# Designing a nanobody against the helix and strand edge of BolA

A helix lying beside an exposed β-strand poses a twofold chemical problem. A binder must cover the hydrophobic side chains between them while satisfying the strand's backbone and the polar groups nearby. Protein BolA, from Pseudomonadota, presented such a site to a nanobody. All structures and outcomes described here were predicted by computation, not measured by experiment.

Target sequence: MNRGPIENKIINSLINSMNVSSLKVLNESFMHNVPKDSESHFKIVIVSNDFKNLSLIQRHKLVYKSLNNIMNNIHALSIQSFSDDEFALNPIILDSPECANKK

Starting nanobody: QVQLQESGGGLVQPGGSLRLSCAASGRISGPFSMSWFRQAPGKEREFVAVASWSDGSTFYADSVQGRFTVSRDDAKNTVYLQMNSLKPEDTAVYYCAILEDLPNWIIKVYWGQGTQVTVSS

The predicted pose of the binder on its target:
Amino acid sequence: MNRGPIENKIINSLINSMNVSSLKVLNESFMHNVPKDSESHFKIVIVSNDFKNLSLIQRHKLVYKSLNNIMNNIHALSIQSFSDDEFALNPIILDSPECANKK
Amino acid sequence: QVQLQESGGGLVQPGGSLRLSCAASGRISGPFSMSWFRQAPGKEREFVAVASWSDGSTFYADSVQGRFTVSRDDAKNTVYLQMNSLKPEDTAVYYCAILEDLPNWIIKVYWGQGTQVTVSS
Repeated sequence: MNRGPIENKIINSLINSMNVSSLKVLNESFMHNVPKDSESHFKIVIVSNDFKNLSLIQRHKLVYKSLNNIMNNIHALSIQSFSDDEFALNPIILDSPECANKK
Repeated sequence: QVQLQESGGGLVQPGGSLRLSCAASGRISGPFSMSWFRQAPGKEREFVAVASWSDGSTFYADSVQGRFTVSRDDAKNTVYLQMNSLKPEDTAVYYCAILEDLPNWIIKVYWGQGTQVTVSS
């Protein structure tokens, strides 16, 4: 399973700037009218205690701040954010019916 | 549960060398990588280096390329960070982390507690 360079930068940037406990980054570019092998559309599911007591808007700002250096390379970003406590209440949140590479 | 133990930090003069160790205990069932990060006082944490367990590849931040080397000992589940030609700018708390690939594209992250590296005359 090979991750593209933009996907790897997303992963590293989030882990570098946030106290991430679990992370899911999906390249969803194939769902859009873009060239093959593009890395322009991503879905992020991120679990971090940094989100505790933050509103949805505050959580999105934190994620965008973490990705500031690479946002010019990303056309669209979908974010689902959970604190560790929220994730503990529903751990199946990380189970996705769709996998980016269609194993 | 995977637990990480960093060691090897300390005080060193500019131009000197240090070797950090990060030992993992517990079971890691999927592909993983072990990464080094650092955070200087008042600065954002930054990536330093990564060693992938699945394909043996390594990657380094530009600021340390040519001076730092990662290596691993699979028998001990340990990653080392050899830091040569140290500069005052390398002063930071160094953290190791394991990024474990789980089914369904999930990455589980395990963090160490950090070890202090101080480069000063």

Numbering is sequential along each chain, not by an antibody scheme. Initially, the binder's CDR3 loop ran along the strand, with I107 and V109 making backbone hydrogen bonds to target L23 and S21. Binder F37, L99 and W111 gathered around I15 on the target's helix, and binder D101 paired with target R3.

## L99I

Introducing L99I into the starting design weakened predicted binding. In CDR3, leucine had rested against target I15, whereas the variant could not be placed reliably. Isoleucine branches closer to the backbone and may have fitted this version of the loop less well.

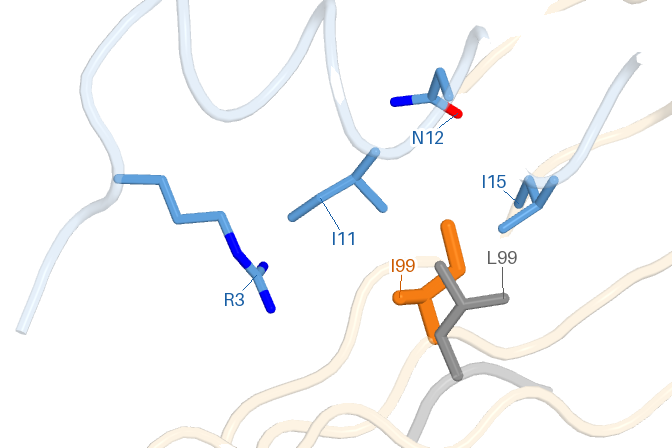
L99I near target R3, I11, N12 and I15, with the old side chain gray, the new one orange and target residues blue. Each close-up shows one of several predicted models, with close polar atoms joined by dashes; only those that persist from model to model count as bonds in the text.

## V109T

Modelling V109T suggested poorer binding. This CDR3 valine had contacted target I15, V20 and S21. Threonine is similar in shape but replaces a methyl with a hydroxyl, probably unwelcome in a hydrophobic patch. No dependable pose emerged to confirm this.

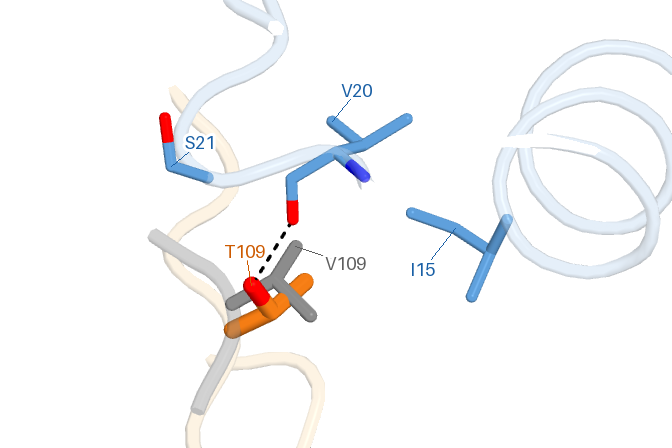
V109T beside target I15, V20 and S21.

## V109W

The V109W variant lost predicted strength against the starting design, which remained the current lead. Its placement was uncertain. Tryptophan is hydrophobic but bulky, so the space by target I15 and V20 seemed to select for size as well as polarity.

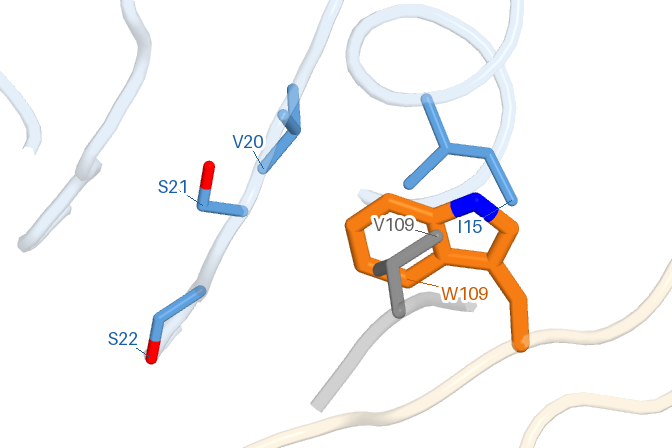
V109W with target I15, V20, S21 and S22.

## D101N

With D101N, the binder was predicted to hold the target more tightly, and it became the current lead. The CDR3 salt bridge to target R3 gave way to a hydrogen bond. A neutral amide costs less to strip of water, which may have helped in this setting.

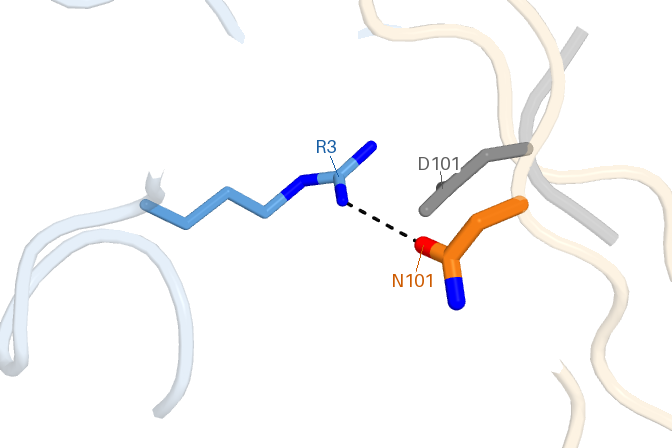
D101N next to target R3.

## W105Y/K108F

W105Y/K108F was expected to be a far poorer binder than the current lead. In CDR3, W105 had lain against target M1, R3 and L26, while K108 only grazed target S21 and S22. The variant had no convincing pose, and neither mutation could be blamed separately.

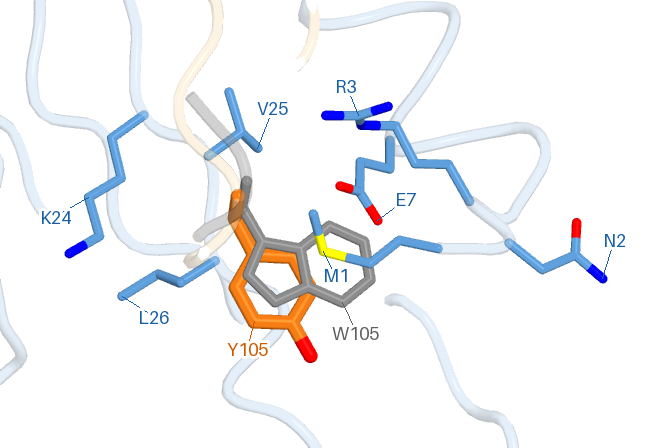
W105Y among target M1, N2, R3, E7 and K24 to L26.

## N104E

When N104E entered CDR3, predicted binding weakened. Asparagine had only brushed target K24 and D95. Glutamate formed a salt bridge with the lysine but also approached the aspartate, whose repulsion may have outweighed the attraction.

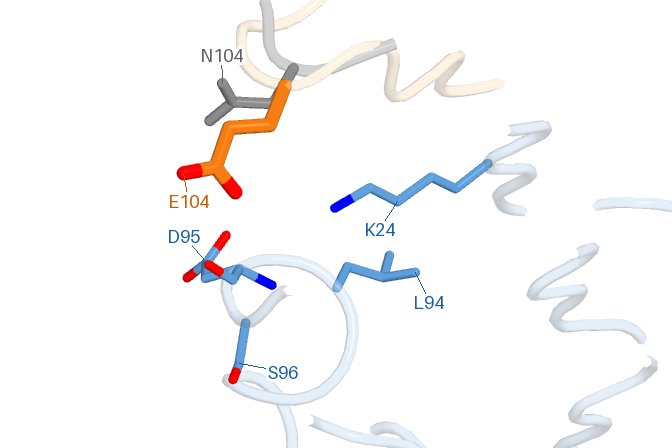
N104E with target K24, L94, D95 and S96.

## S52R/W105L

Modelling S52R/W105L suggested better binding, and both mutations were carried forward. Position 52, in CDR2, had no persistent target contact before or after. Binder L105 traded tryptophan's packing for light contacts with target R3 and L23 to L26. These contacts did not explain the gain or assign it to either mutation.

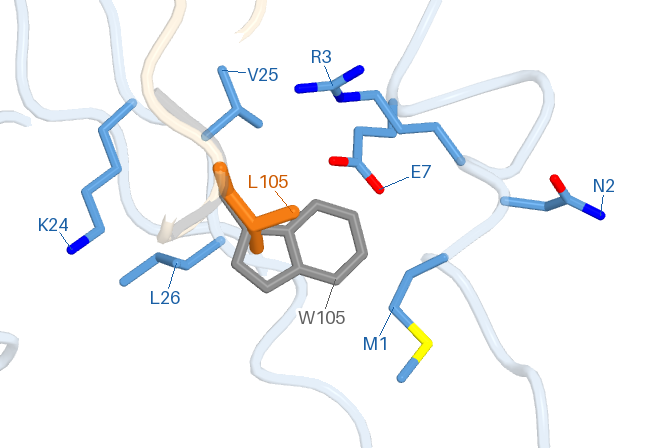
W105L among target M1, N2, R3, E7 and K24 to L26.

## L99I alongside S52R/D101N/W105L

This L99I variant gained predicted strength and became the current lead. Both leucine and isoleucine contacted target I15, leaving the cause unclear. Because the same mutation had hurt the starting design, its effect evidently depended on the rest of the binder.

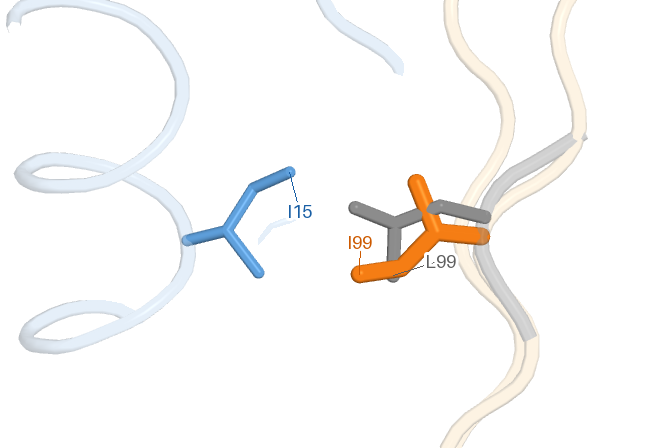
L99I beside target I15.

## I106V

With I106V in CDR3, the binder was predicted to bind much like the current lead, so I106 stayed. Either side chain rested on target L94, suggesting that the extra carbon contributed little in this pose.

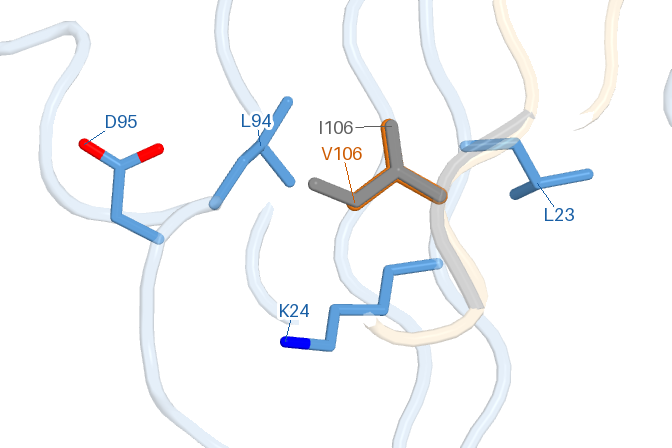
I106V with target L23, K24, L94 and D95.

## V109P

V109P was expected to bind far more poorly than the current lead, and it gave no reliable pose. Valine had combined side-chain packing with a backbone hydrogen bond to target S21. Proline lacks an amide hydrogen and constrains the backbone, so it probably disrupted strand pairing.

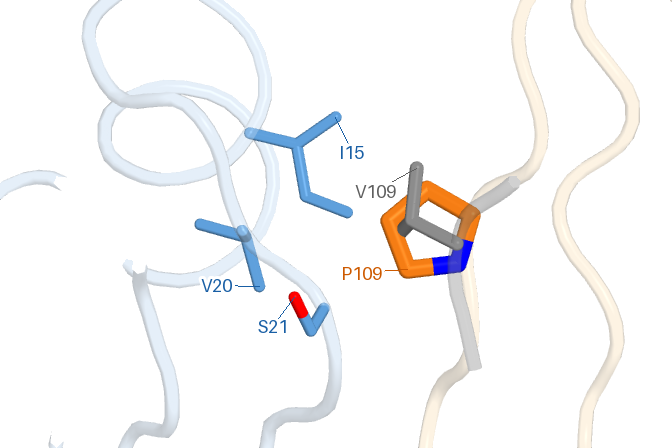
V109P beside target I15, V20 and S21.

## N104E/I107H

Introducing N104E/I107H greatly weakened predicted binding and left the pose unresolved. The backbone of binder N104 had bonded to target K24, while binder I107 contacted target R3, I11 and L23. Polar histidine plausibly suited that largely hydrophobic spot badly, but N104E had already hurt on its own and may have shared the blame.

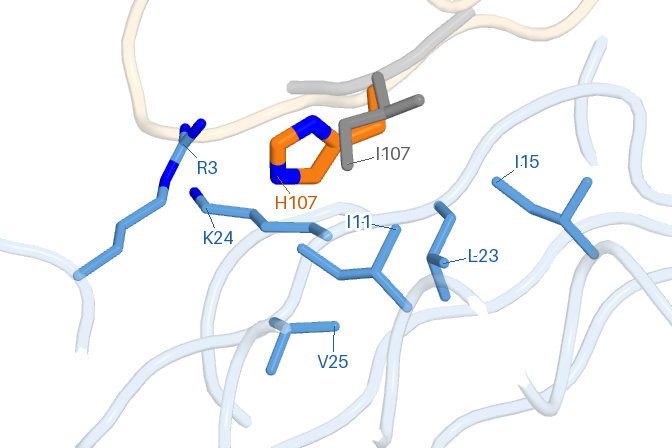
I107H among target R3, I11, I15 and L23 to V25.

## I99Y/N101D

Modelling I99Y/N101D suggested better binding, making this the current lead. Tyrosine kept the contact with target I15, and aspartate restored the salt bridge to target R3.

The pose also shifted. Framework R45 gave up hydrogen bonds to target N19 and the backbone of I15 and M18, gaining packing and a hydrogen bond with target N16. Framework F47 settled against target N12. The benefit may have come from this rearrangement, with neither mutation isolated as its cause.

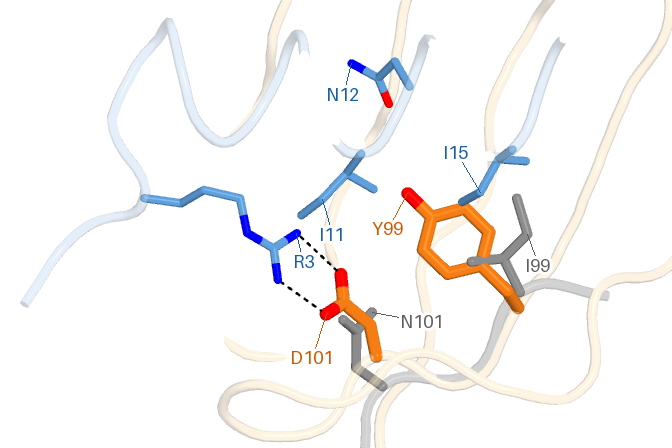
I99Y/N101D with target R3, I11, N12 and I15.

## R52S/Y99G

The R52S/Y99G variant lost a great deal of predicted strength and could not be positioned with confidence. Binder R52 had by now come to lie against target R3, despite their like charges, and binder Y99 had covered target I15. Shortening either side chain could have removed useful packing, and glycine may also have loosened CDR3.

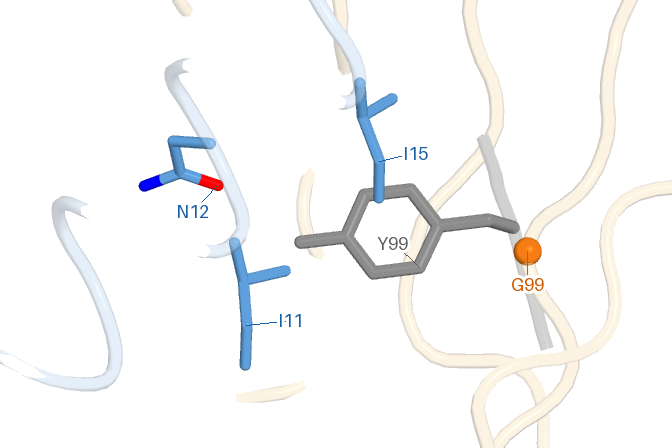
Y99G near target I11, N12 and I15.

## N104F

With N104F, the binder was predicted to hold the target about as tightly as before, and N104 was retained. Both residues leaned on target L26, so a larger hydrophobic surface apparently added little there.

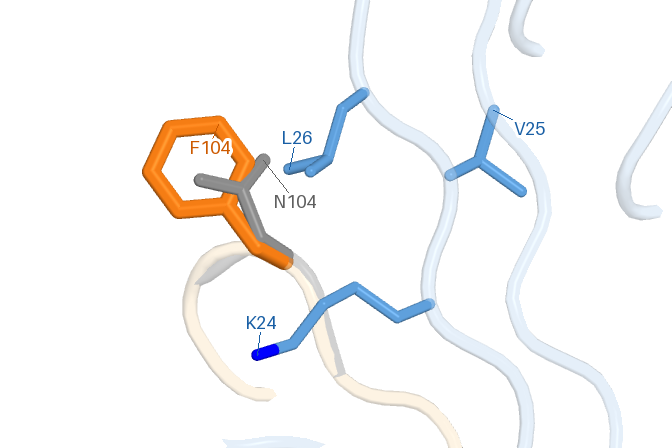
N104F beside target K24, V25 and L26.

## V50T

V50T was expected to be on par with the current lead and was not kept. In CDR2, valine had skimmed target N8 and N12, whereas threonine hydrogen-bonded to N12. The new bond may only have repaid the cost of displacing water.

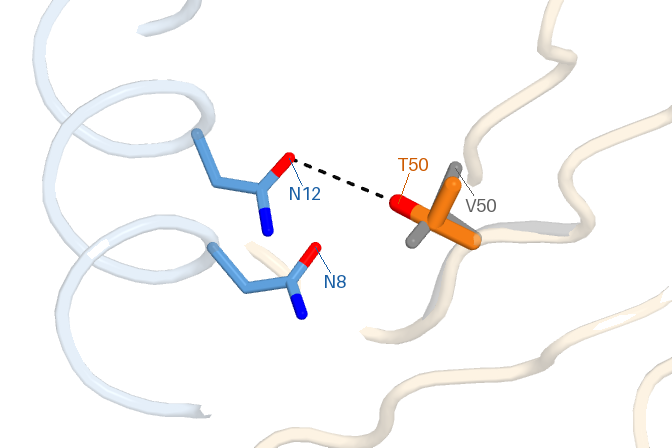
V50T near target N8 and N12.

## Y99I/L105Y

When Y99I/L105Y was introduced, predicted binding weakened. Binder I99 still met target I15, and Y105 packed against target L26 in place of leucine's glancing contacts with S22 to K24. However, the pose moved, and binder R45 turned from target N16 back toward I15, M18 and N19. The added local packing perhaps failed to offset that change.

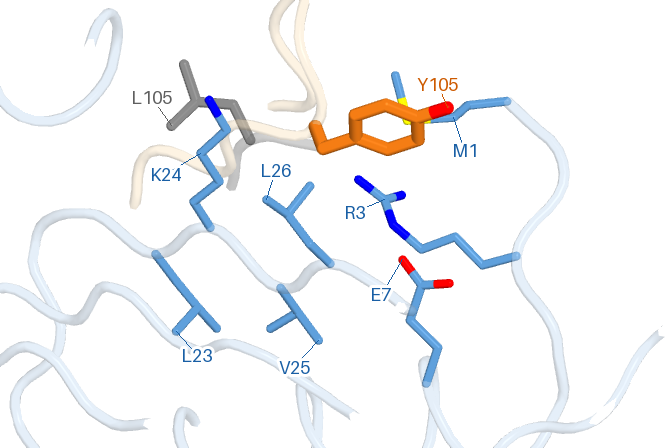
L105Y among target M1, R3, E7 and L23 to L26.

## Y99I/L105G

Modelling Y99I/L105G suggested poorer binding, leaving the current lead unchanged. Binder I99 contacted target I15, while G105 made only faint contacts. Binder R45 shifted back again, and F47 left target N12. Y99I, shared with the previous variant, was a plausible cause, although it was never tested alone.

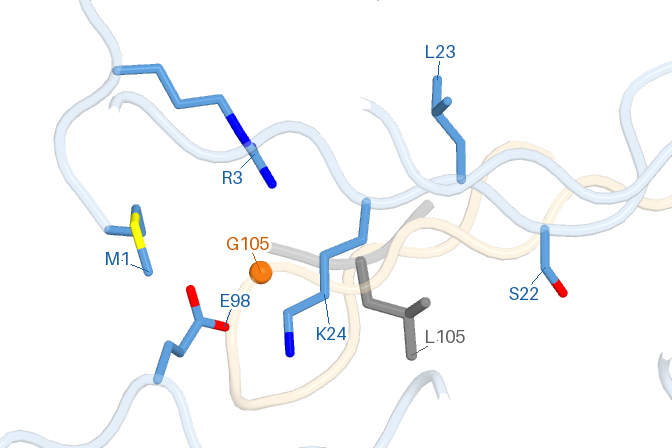
L105G among target M1, R3, S22 to K24 and E98.

## The final design: S52R/L99Y/W105L

The best design came from the I99Y/N101D variant. With position 101 back to aspartate, it differed from the start by S52R/L99Y/W105L. It was predicted to bind far better than the starting nanobody, through a confidently modelled interface.

Final sequence: QVQLQESGGGLVQPGGSLRLSCAASGRISGPFSMSWFRQAPGKEREFVAVARWSDGSTFYADSVQGRFTVSRDDAKNTVYLQMNSLKPEDTAVYYCAIYEDLPNLIIKVYWGQGTQVTVSS

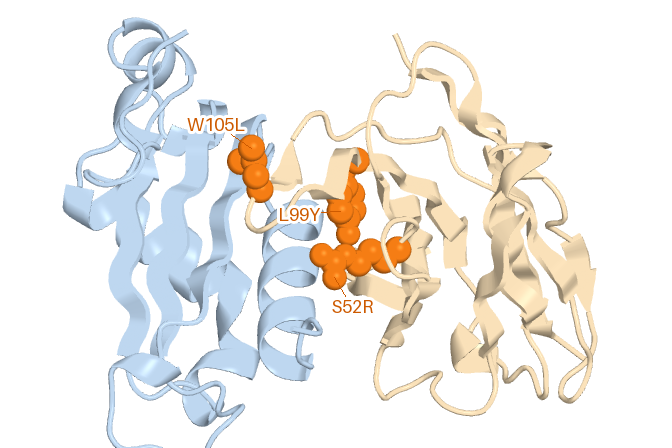
The final complex, with the target pale blue, the binder pale orange and the side chains of S52R/L99Y/W105L as orange spheres.

## What BolA wants from a binder

On the helix, the predictions favored aromatic cover: binder Y99 and W111 on target I15, F37 on N16, F47 on N12, and F59 on P5, N8 and K9. Binder R45 added hydrogen bonds to target N16. Of these binder positions, only 99 was varied, and the best design carried tyrosine there.

On the strand, they favored backbone pairing supported by aliphatic side chains. Binder I107 and V109 supplied this at first, and valine outperformed polar, bulky and proline replacements at 109. In the final model the register had slipped: binder I106 paired with target L23 and packed against I11 and L23, while binder I107 lay on target S22. The earlier preferences may therefore not transfer exactly.

Around target R3, the favored combination was binder D101, R52 and L105, although asparagine at 101 had been preferred in the starting background. The predictions argued against glutamate at binder position 104, near target D95. They also disfavored glycine at 99, histidine at 107 and W105Y/K108F, though that evidence came only from paired mutations.